# Changing a nanobody against bacterial methylated-DNA--[protein]-cysteine S-methyltransferase

Target sequence: MTAFQKLCYDTLKHHVPAGSVTTYGNLAKLMKHPKAYRAVGTAMNKNPNAPEVPCHRVVKSNGELGDYAFGSNLKQKRLQEEGVQVVNNKIVNFKDICL

Starting nanobody, numbered sequentially: EVQLVESGGGLVKPGGSLRLSCAASGFTFSNYVMAWFRQAPGKEREFVSAIFLNGGTLYADSVKGRFTISRDNAKNSLYLQMNSLRAEDTAVYYCAALDVFGKGAGLFYWGQGTLVTVSS

Folding the sequences together gives this model.
Amino acid sequence: MTAFQKLCYDTLKHHVPAGSVTTYGNLAKLMKHPKAYRAVGTAMNKNPNAPEVPCHRVVKSNGELGDYAFGSNLKQKRLQEEGVQVVNNKIVNFKDICL
Amino acid sequence: EVQLVESGGGLVKPGGSLRLSCAASGFTFSNYVMAWFRQAPGKEREFVSAIFLNGGTLYADSVKGRFTISRDNAKNSLYLQMNSLRAEDTAVYYCAALDVFGKGAGLFYWGQGTLVTVSS
């Protein structure tokens, strides 16, 4: 695991609780690496420690769910189990729950 | 080279059980996220279950409570215990491996599949 991956997963785990989401860009900013949003996407696809590291809570800046290694249906279901509403592949009230 | 070989498929009546195995070689097994996917006739391949390096597991809703994923790192083997089988579980089941430490985009390596048929 790279130092970047470790920082990414630790930041996500500690700052994005159930019922909230973040974006690839916002997580990059929280990590103090604001231009590294593509590397964040790669780290989410290579998460070795789900469900402890909640990569399903990282979505696109427009509120769409984005890709998930195990399929978008499972990503939606995991978010719904945490109280996040999803309609037509988009987060309902995205601005209110996006950190 | 990465090799994944599934076995244990077969014909079973509804309510029955099967145990699938996947023998892995050509990589350090303990460094990989391991998963089962399945593909029913006329459908796209779908996720079934995964087991992570920390021992964490994920299940598709359709199999949760009925299927159990496990791994034996000493034997380089992945397993799927399938209980309370239903007709909709009929599919080719694929073992899949994800290299979480290598370079690249995080693509799965795939086995050839083993057929499970659930029918009266």

None of these binders was made or assayed, so all structures and binding effects are predictions.

## L to P at position 53

Changing L to P at position 53 in CDR2 had a strongly negative predicted effect. L53 had rested against target P48 and shared a backbone hydrogen bond with it, whereas the mutant could not be placed reliably. Proline lacks a backbone NH, which may have mattered in this starting interface.

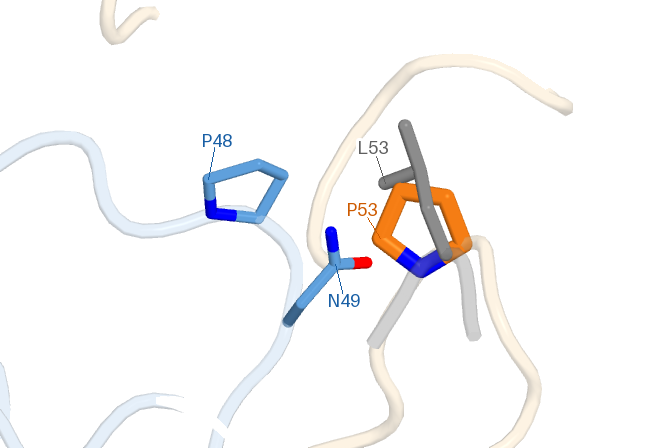
L to P at position 53, overlaid on the earlier pose near target P48 and N49, with the old side chain gray, the new one orange and target residues blue. The close-ups each come from a single predicted structure, whose polar contacts are dashed; the text counts only contacts that most of the models share.

## F to Y at position 101, K to N at position 103

Together, these CDR3 changes made a far poorer predicted binder than the start. F101 had contacted target M1, and K103 had grazed target K46. The mutant had no convincing binding mode, and neither change could be singled out.

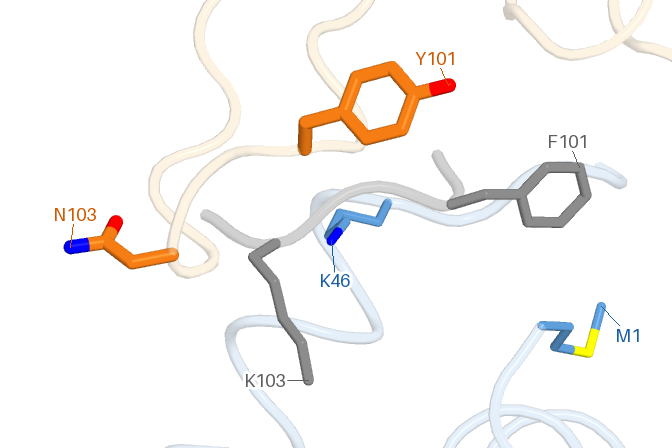
F to Y at position 101 and K to N at position 103, overlaid on the earlier pose near target M1 and K46.

## V to I at position 33, F to N at position 101

This pair was expected to hurt badly. V33 in CDR1 had leaned on target P48, and F101 on target M1, but the mutant's placement was uncertain. Trading an aromatic ring for a small amide may have removed useful nonpolar contact.

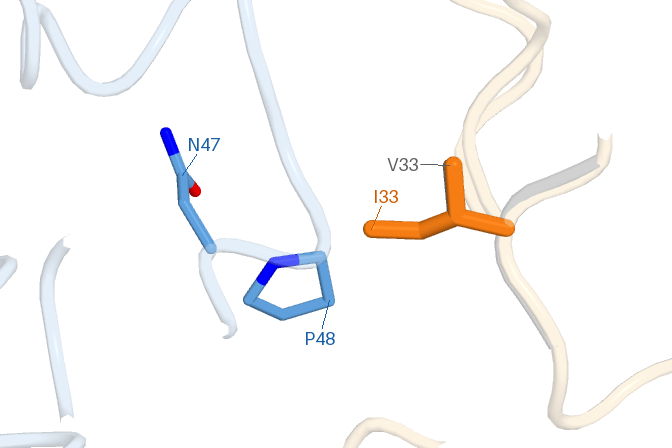
V to I at position 33, overlaid on the earlier pose near target N47 and P48.

## L to K at position 98, K to N at position 103

The predicted effect of these CDR3 changes was strongly positive. L98 had only brushed target N45, while K98 hydrogen-bonded to both its backbone and side chain. N103 remained marginal beside target K46. The backbones of binder A105 and G106 also bonded to N45, and binder N54 to target E52, although binder F108 lost target A69.

Lysine's amine plausibly suited this polar patch better than leucine, but it was never tried alone. The double mutant became the current lead.

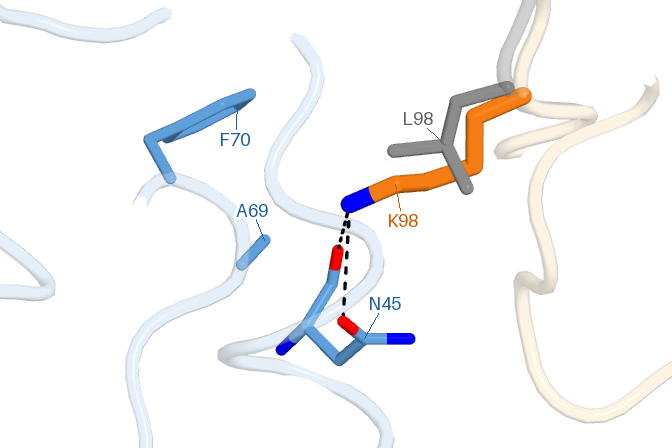
L to K at position 98, with target N45, A69 and F70.

## F to Y at position 101

Tyrosine at position 101 left predicted binding essentially unchanged. Either ring lay against target M1 and P48, and the added hydroxyl found no partner. A backbone hydrogen bond from binder V100 to target Q5 disappeared. The current lead kept F101.

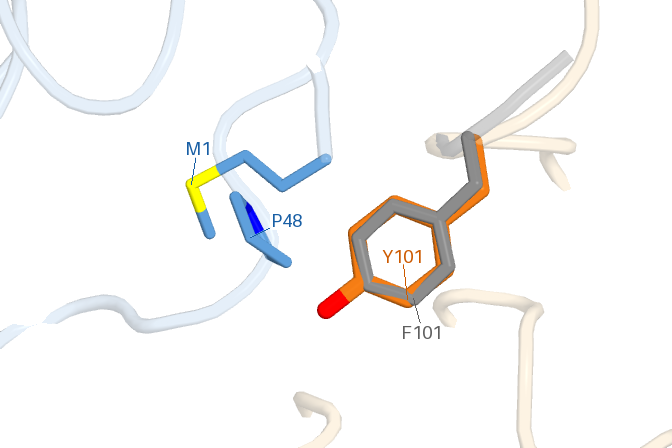
F to Y at position 101, with target M1 and P48.

## N to Q at position 54, V to I at position 100

Enlarging both side chains gave a much poorer predicted binder. N54 had hydrogen-bonded to target N49 and E52, whereas Q54 merely rested against N49. I100 preserved valine's contacts with target K46 and P48, but lost the backbone bond to Q5. Binder G106 also released target N45. Glutamine may have been too long for the original bonding geometry.

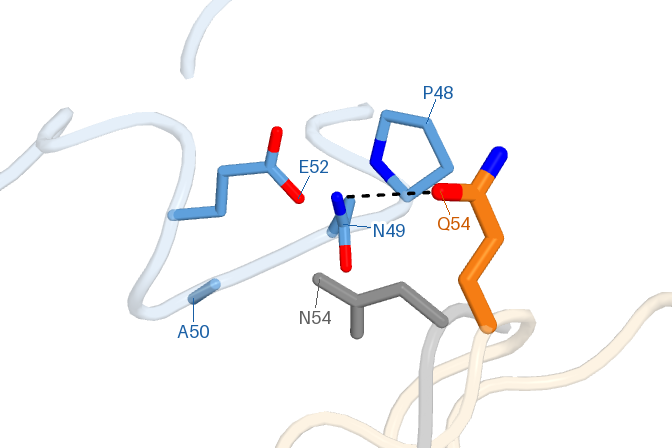
N to Q at position 54, with target P48, N49, A50 and E52.

## L to P at position 53, L to D at position 107

This combination was expected to help, and it became the current lead. P53 gave up the backbone bond and most contact with target P48, while D107 in CDR3 lightly touched target N45, where leucine had made no lasting contact. Binder V33 gained target F70, and binder F52 gained target P51. Binder N54 exchanged its packing and backbone-mediated bonds with target N49 for a side-chain hydrogen bond.

This rearrangement may have repaid the loss at position 53. Since proline alone had scored poorly in the starting design, its effect apparently depended on D107 or the earlier CDR3 changes.

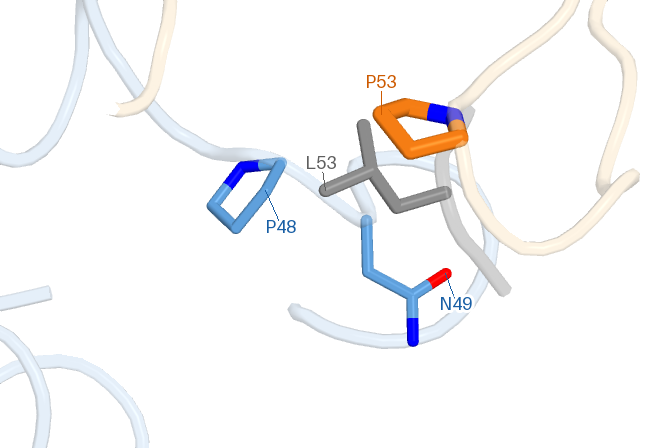
L to P at position 53, with target P48 and N49.

## N to D at position 54

Aspartate at position 54 had a large negative predicted effect. N54 had hydrogen-bonded to target N49, and the mutant found no dependable orientation. Aspartate matches asparagine in size, so the likely problem was losing the amide donor or bringing negative charge near target E52.

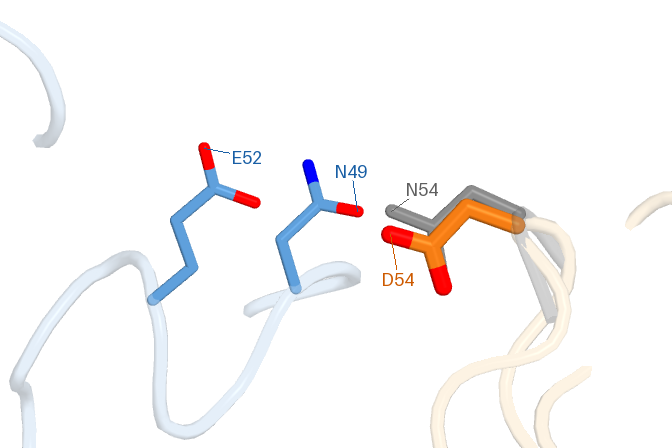
N to D at position 54, with target N49 and E52.

## K to R at position 98, G to R at position 104

Two arginines in CDR3 were expected to hurt severely. K98 had bonded to target N45, and the G104 backbone to target K46. No reliable complex emerged for the mutant, perhaps because the added bulk disturbed this closely fitted loop.

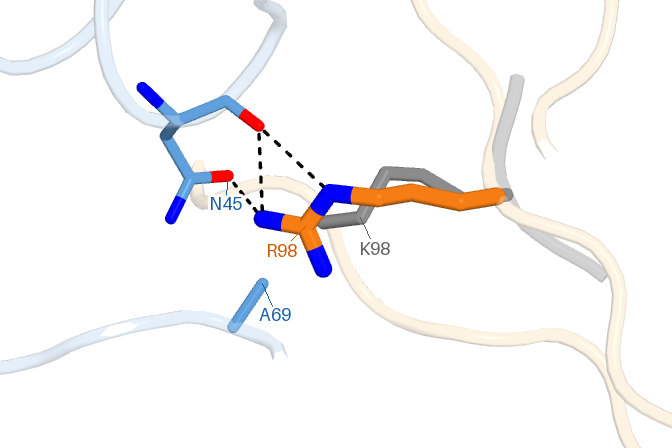
K to R at position 98, with target N45 and A69.

## P to Y at position 53, L to P at position 58

This CDR2 mutant was a far poorer predicted binder. Y53 restored the backbone bond and packing with target P48. However, L58 had covered target P51, F70, L74 and R78, and P58 reached only L74. Binder F52 also lost target P48 and P51, while binder N54 shifted its bond to the target N49 backbone. The lost hydrophobic contact probably outweighed any recovery at position 53.

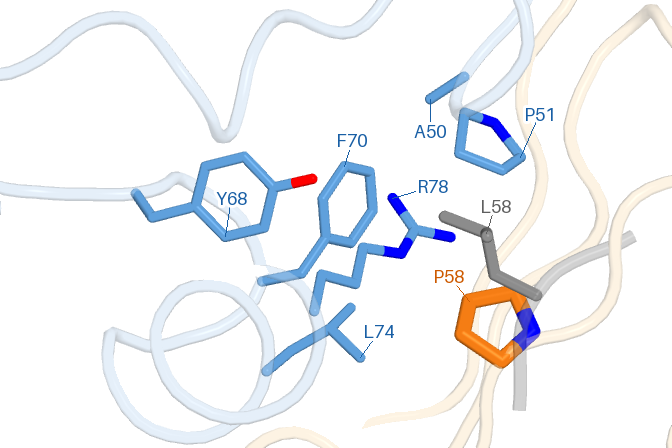
L to P at position 58, with target P51, F70, L74 and R78.

## V to W at position 33, F to M at position 108

The predicted effect of this pair was sharply negative. V33 and F108 had both pressed against target F70, and the mutant could not be positioned with confidence. Tryptophan may have crowded that ring, or methionine may have replaced its aromatic partner poorly.

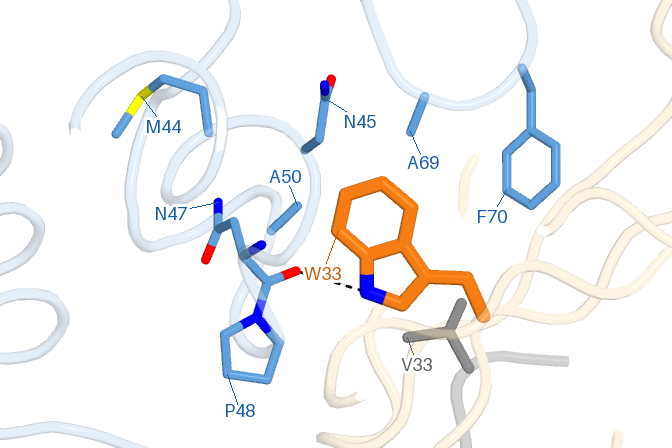
V to W at position 33, with target N45, P48, A69 and F70.

## K to R at position 98, F to R at position 101

These two changes produced a much poorer predicted binder. K98 had bonded to target N45 and F101 had lain on target P48, but the mutant's binding mode was unresolved. Both R98 mutants fared badly, hinting that the broad guanidinium group could not stand in for lysine's amine, though each carried a second change.

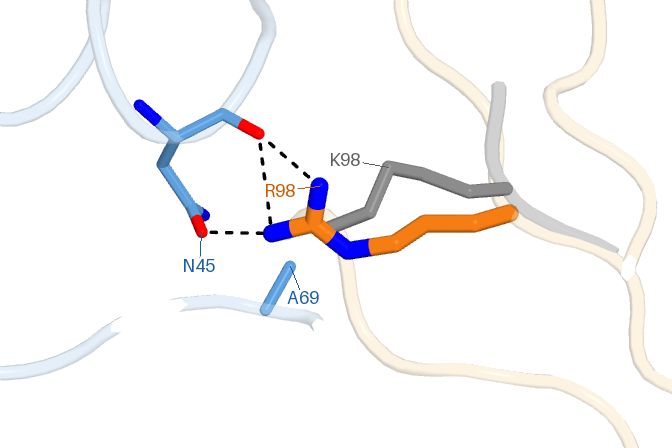
K to R at position 98, beside target N45 and A69.

## G to E at position 56

Glutamate at this CDR2 position was expected to hurt greatly. G56 had only skimmed target P51, and the mutant yielded no trustworthy complex. That slight contact did not explain the result, although the loop may have needed glycine's small size or backbone freedom.

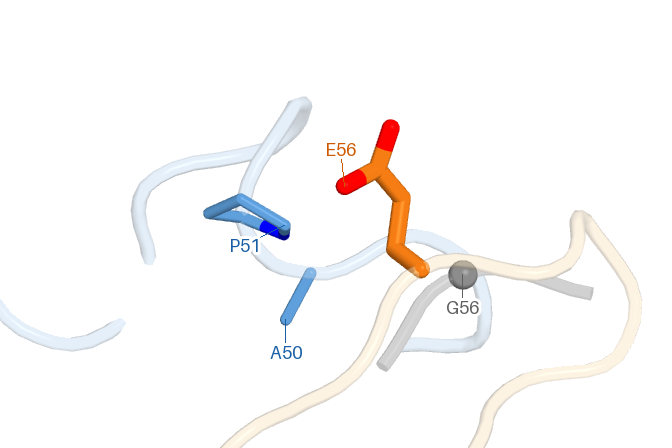
G to E at position 56, with target A50 and P51.

## V to I at position 33

Isoleucine alone at position 33 gave a better predicted binder, which became the current lead. Like valine, it sat against target F70, while binder G106 lost its backbone bond to target N45. The extra carbon may have filled the space more snugly. The earlier poor result with I33 could have reflected N101 or the different background.

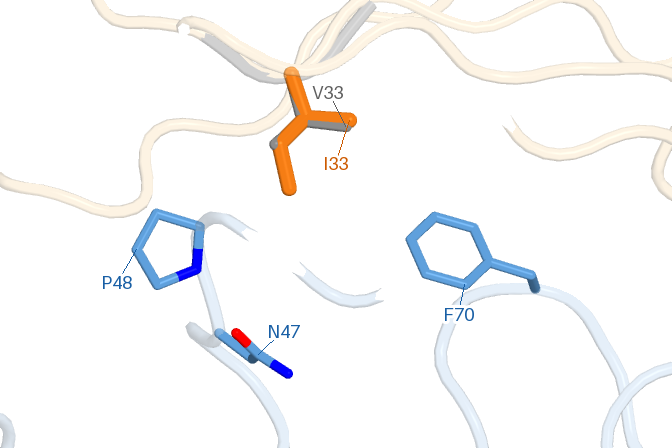
V to I at position 33, with target N47, P48 and F70.

## P to N at position 53, N to D at position 103

For this pair, the predicted effect was heavily negative. N53 regained the backbone bond and packing with target P48, and D103 stayed peripheral to target K46. Binder V100 recovered its bond to target Q5, but binder F52 lost target N49 and P51, and binder N54 traded its hydrogen bond to N49 for simple packing. As with Y53, restoring the P48 bond coincided with fewer F52 contacts, suggesting that proline helped position its neighbor.

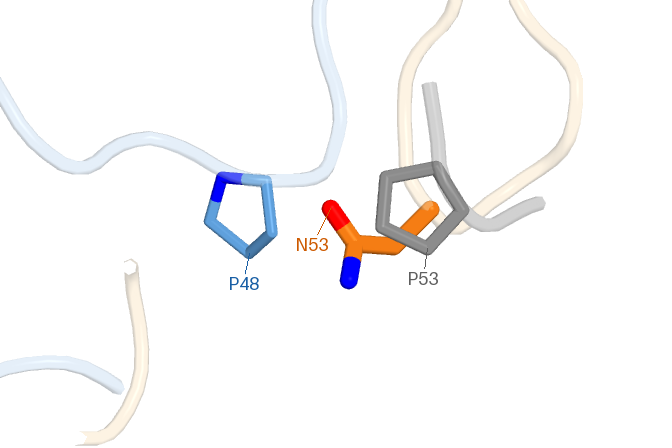
P to N at position 53, with target P48.

## F to Y at position 101, G to R at position 104

These CDR3 changes were expected to hurt. F101 had lain against target M1 and P48, whereas Y101 only brushed M1 and K46. R104 kept glycine's backbone bond to target K46. Binder K98, G102 and A105 lost hydrogen bonds to target N45 or K46, while binder D99 and G106 gained them. Because Y101 had earlier been neutral, R104 may have reshaped the loop, though it was never tried alone.

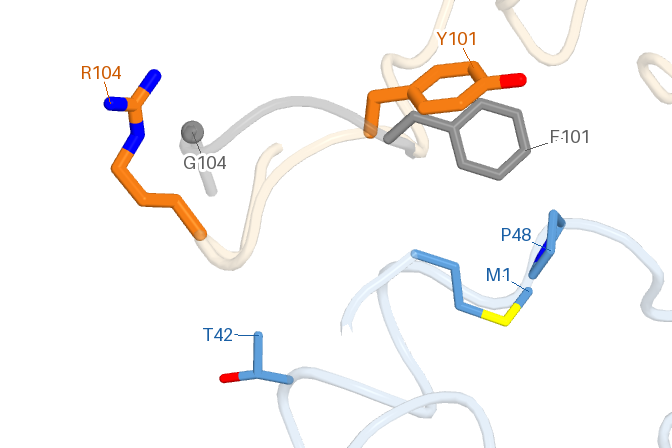
F to Y at position 101 and G to R at position 104, with target M1, T42 and P48.

## The resulting design and what the target favored

The best design was the mutant made by changing V to I at position 33 alone, which also inherited P53, K98, N103 and D107. It was a far better predicted binder than the start, with a confidently modelled interface.

Final sequence: EVQLVESGGGLVKPGGSLRLSCAASGFTFSNYIMAWFRQAPGKEREFVSAIFPNGGTLYADSVKGRFTISRDNAKNSLYLQMNSLRAEDTAVYYCAAKDVFGNGAGDFYWGQGTLVTVSS

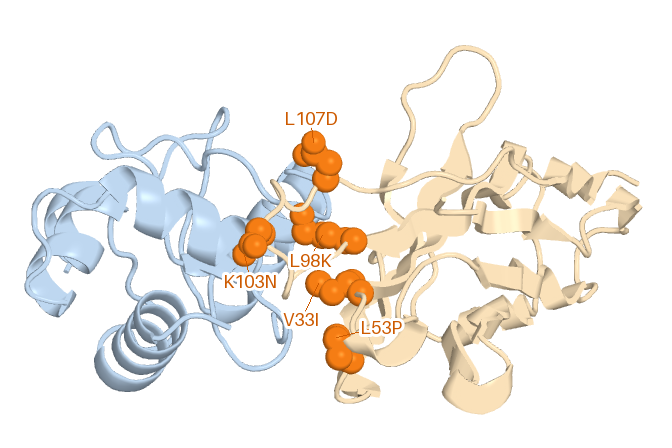
The final complex, with the target pale blue, the binder pale orange and side chains that differ from the start as orange spheres.

The predictions favored a hydrophobic cradle around target F70, built from binder I33, F47, A50, F52, L58 and F108. Binder F52 also covered the target loop from P48 to P51, with nonpolar V100 and aromatic F101 adding contact at P48. Polar recognition favored a short amide at position 54 for target N49, lysine at 98 for target N45, and backbone bonds from binder G102, G104 and A105 to target K46 or N45. Proline at 53 was favored only alongside other changes.

The clearest things to avoid were acidic side chains at 54 and 56. The predictions also disfavored mutants with tryptophan at 33, glutamine at 54, proline at 58, arginine at 98 or 104, or no aromatic ring at 101 or 108, although that evidence came entirely from paired changes.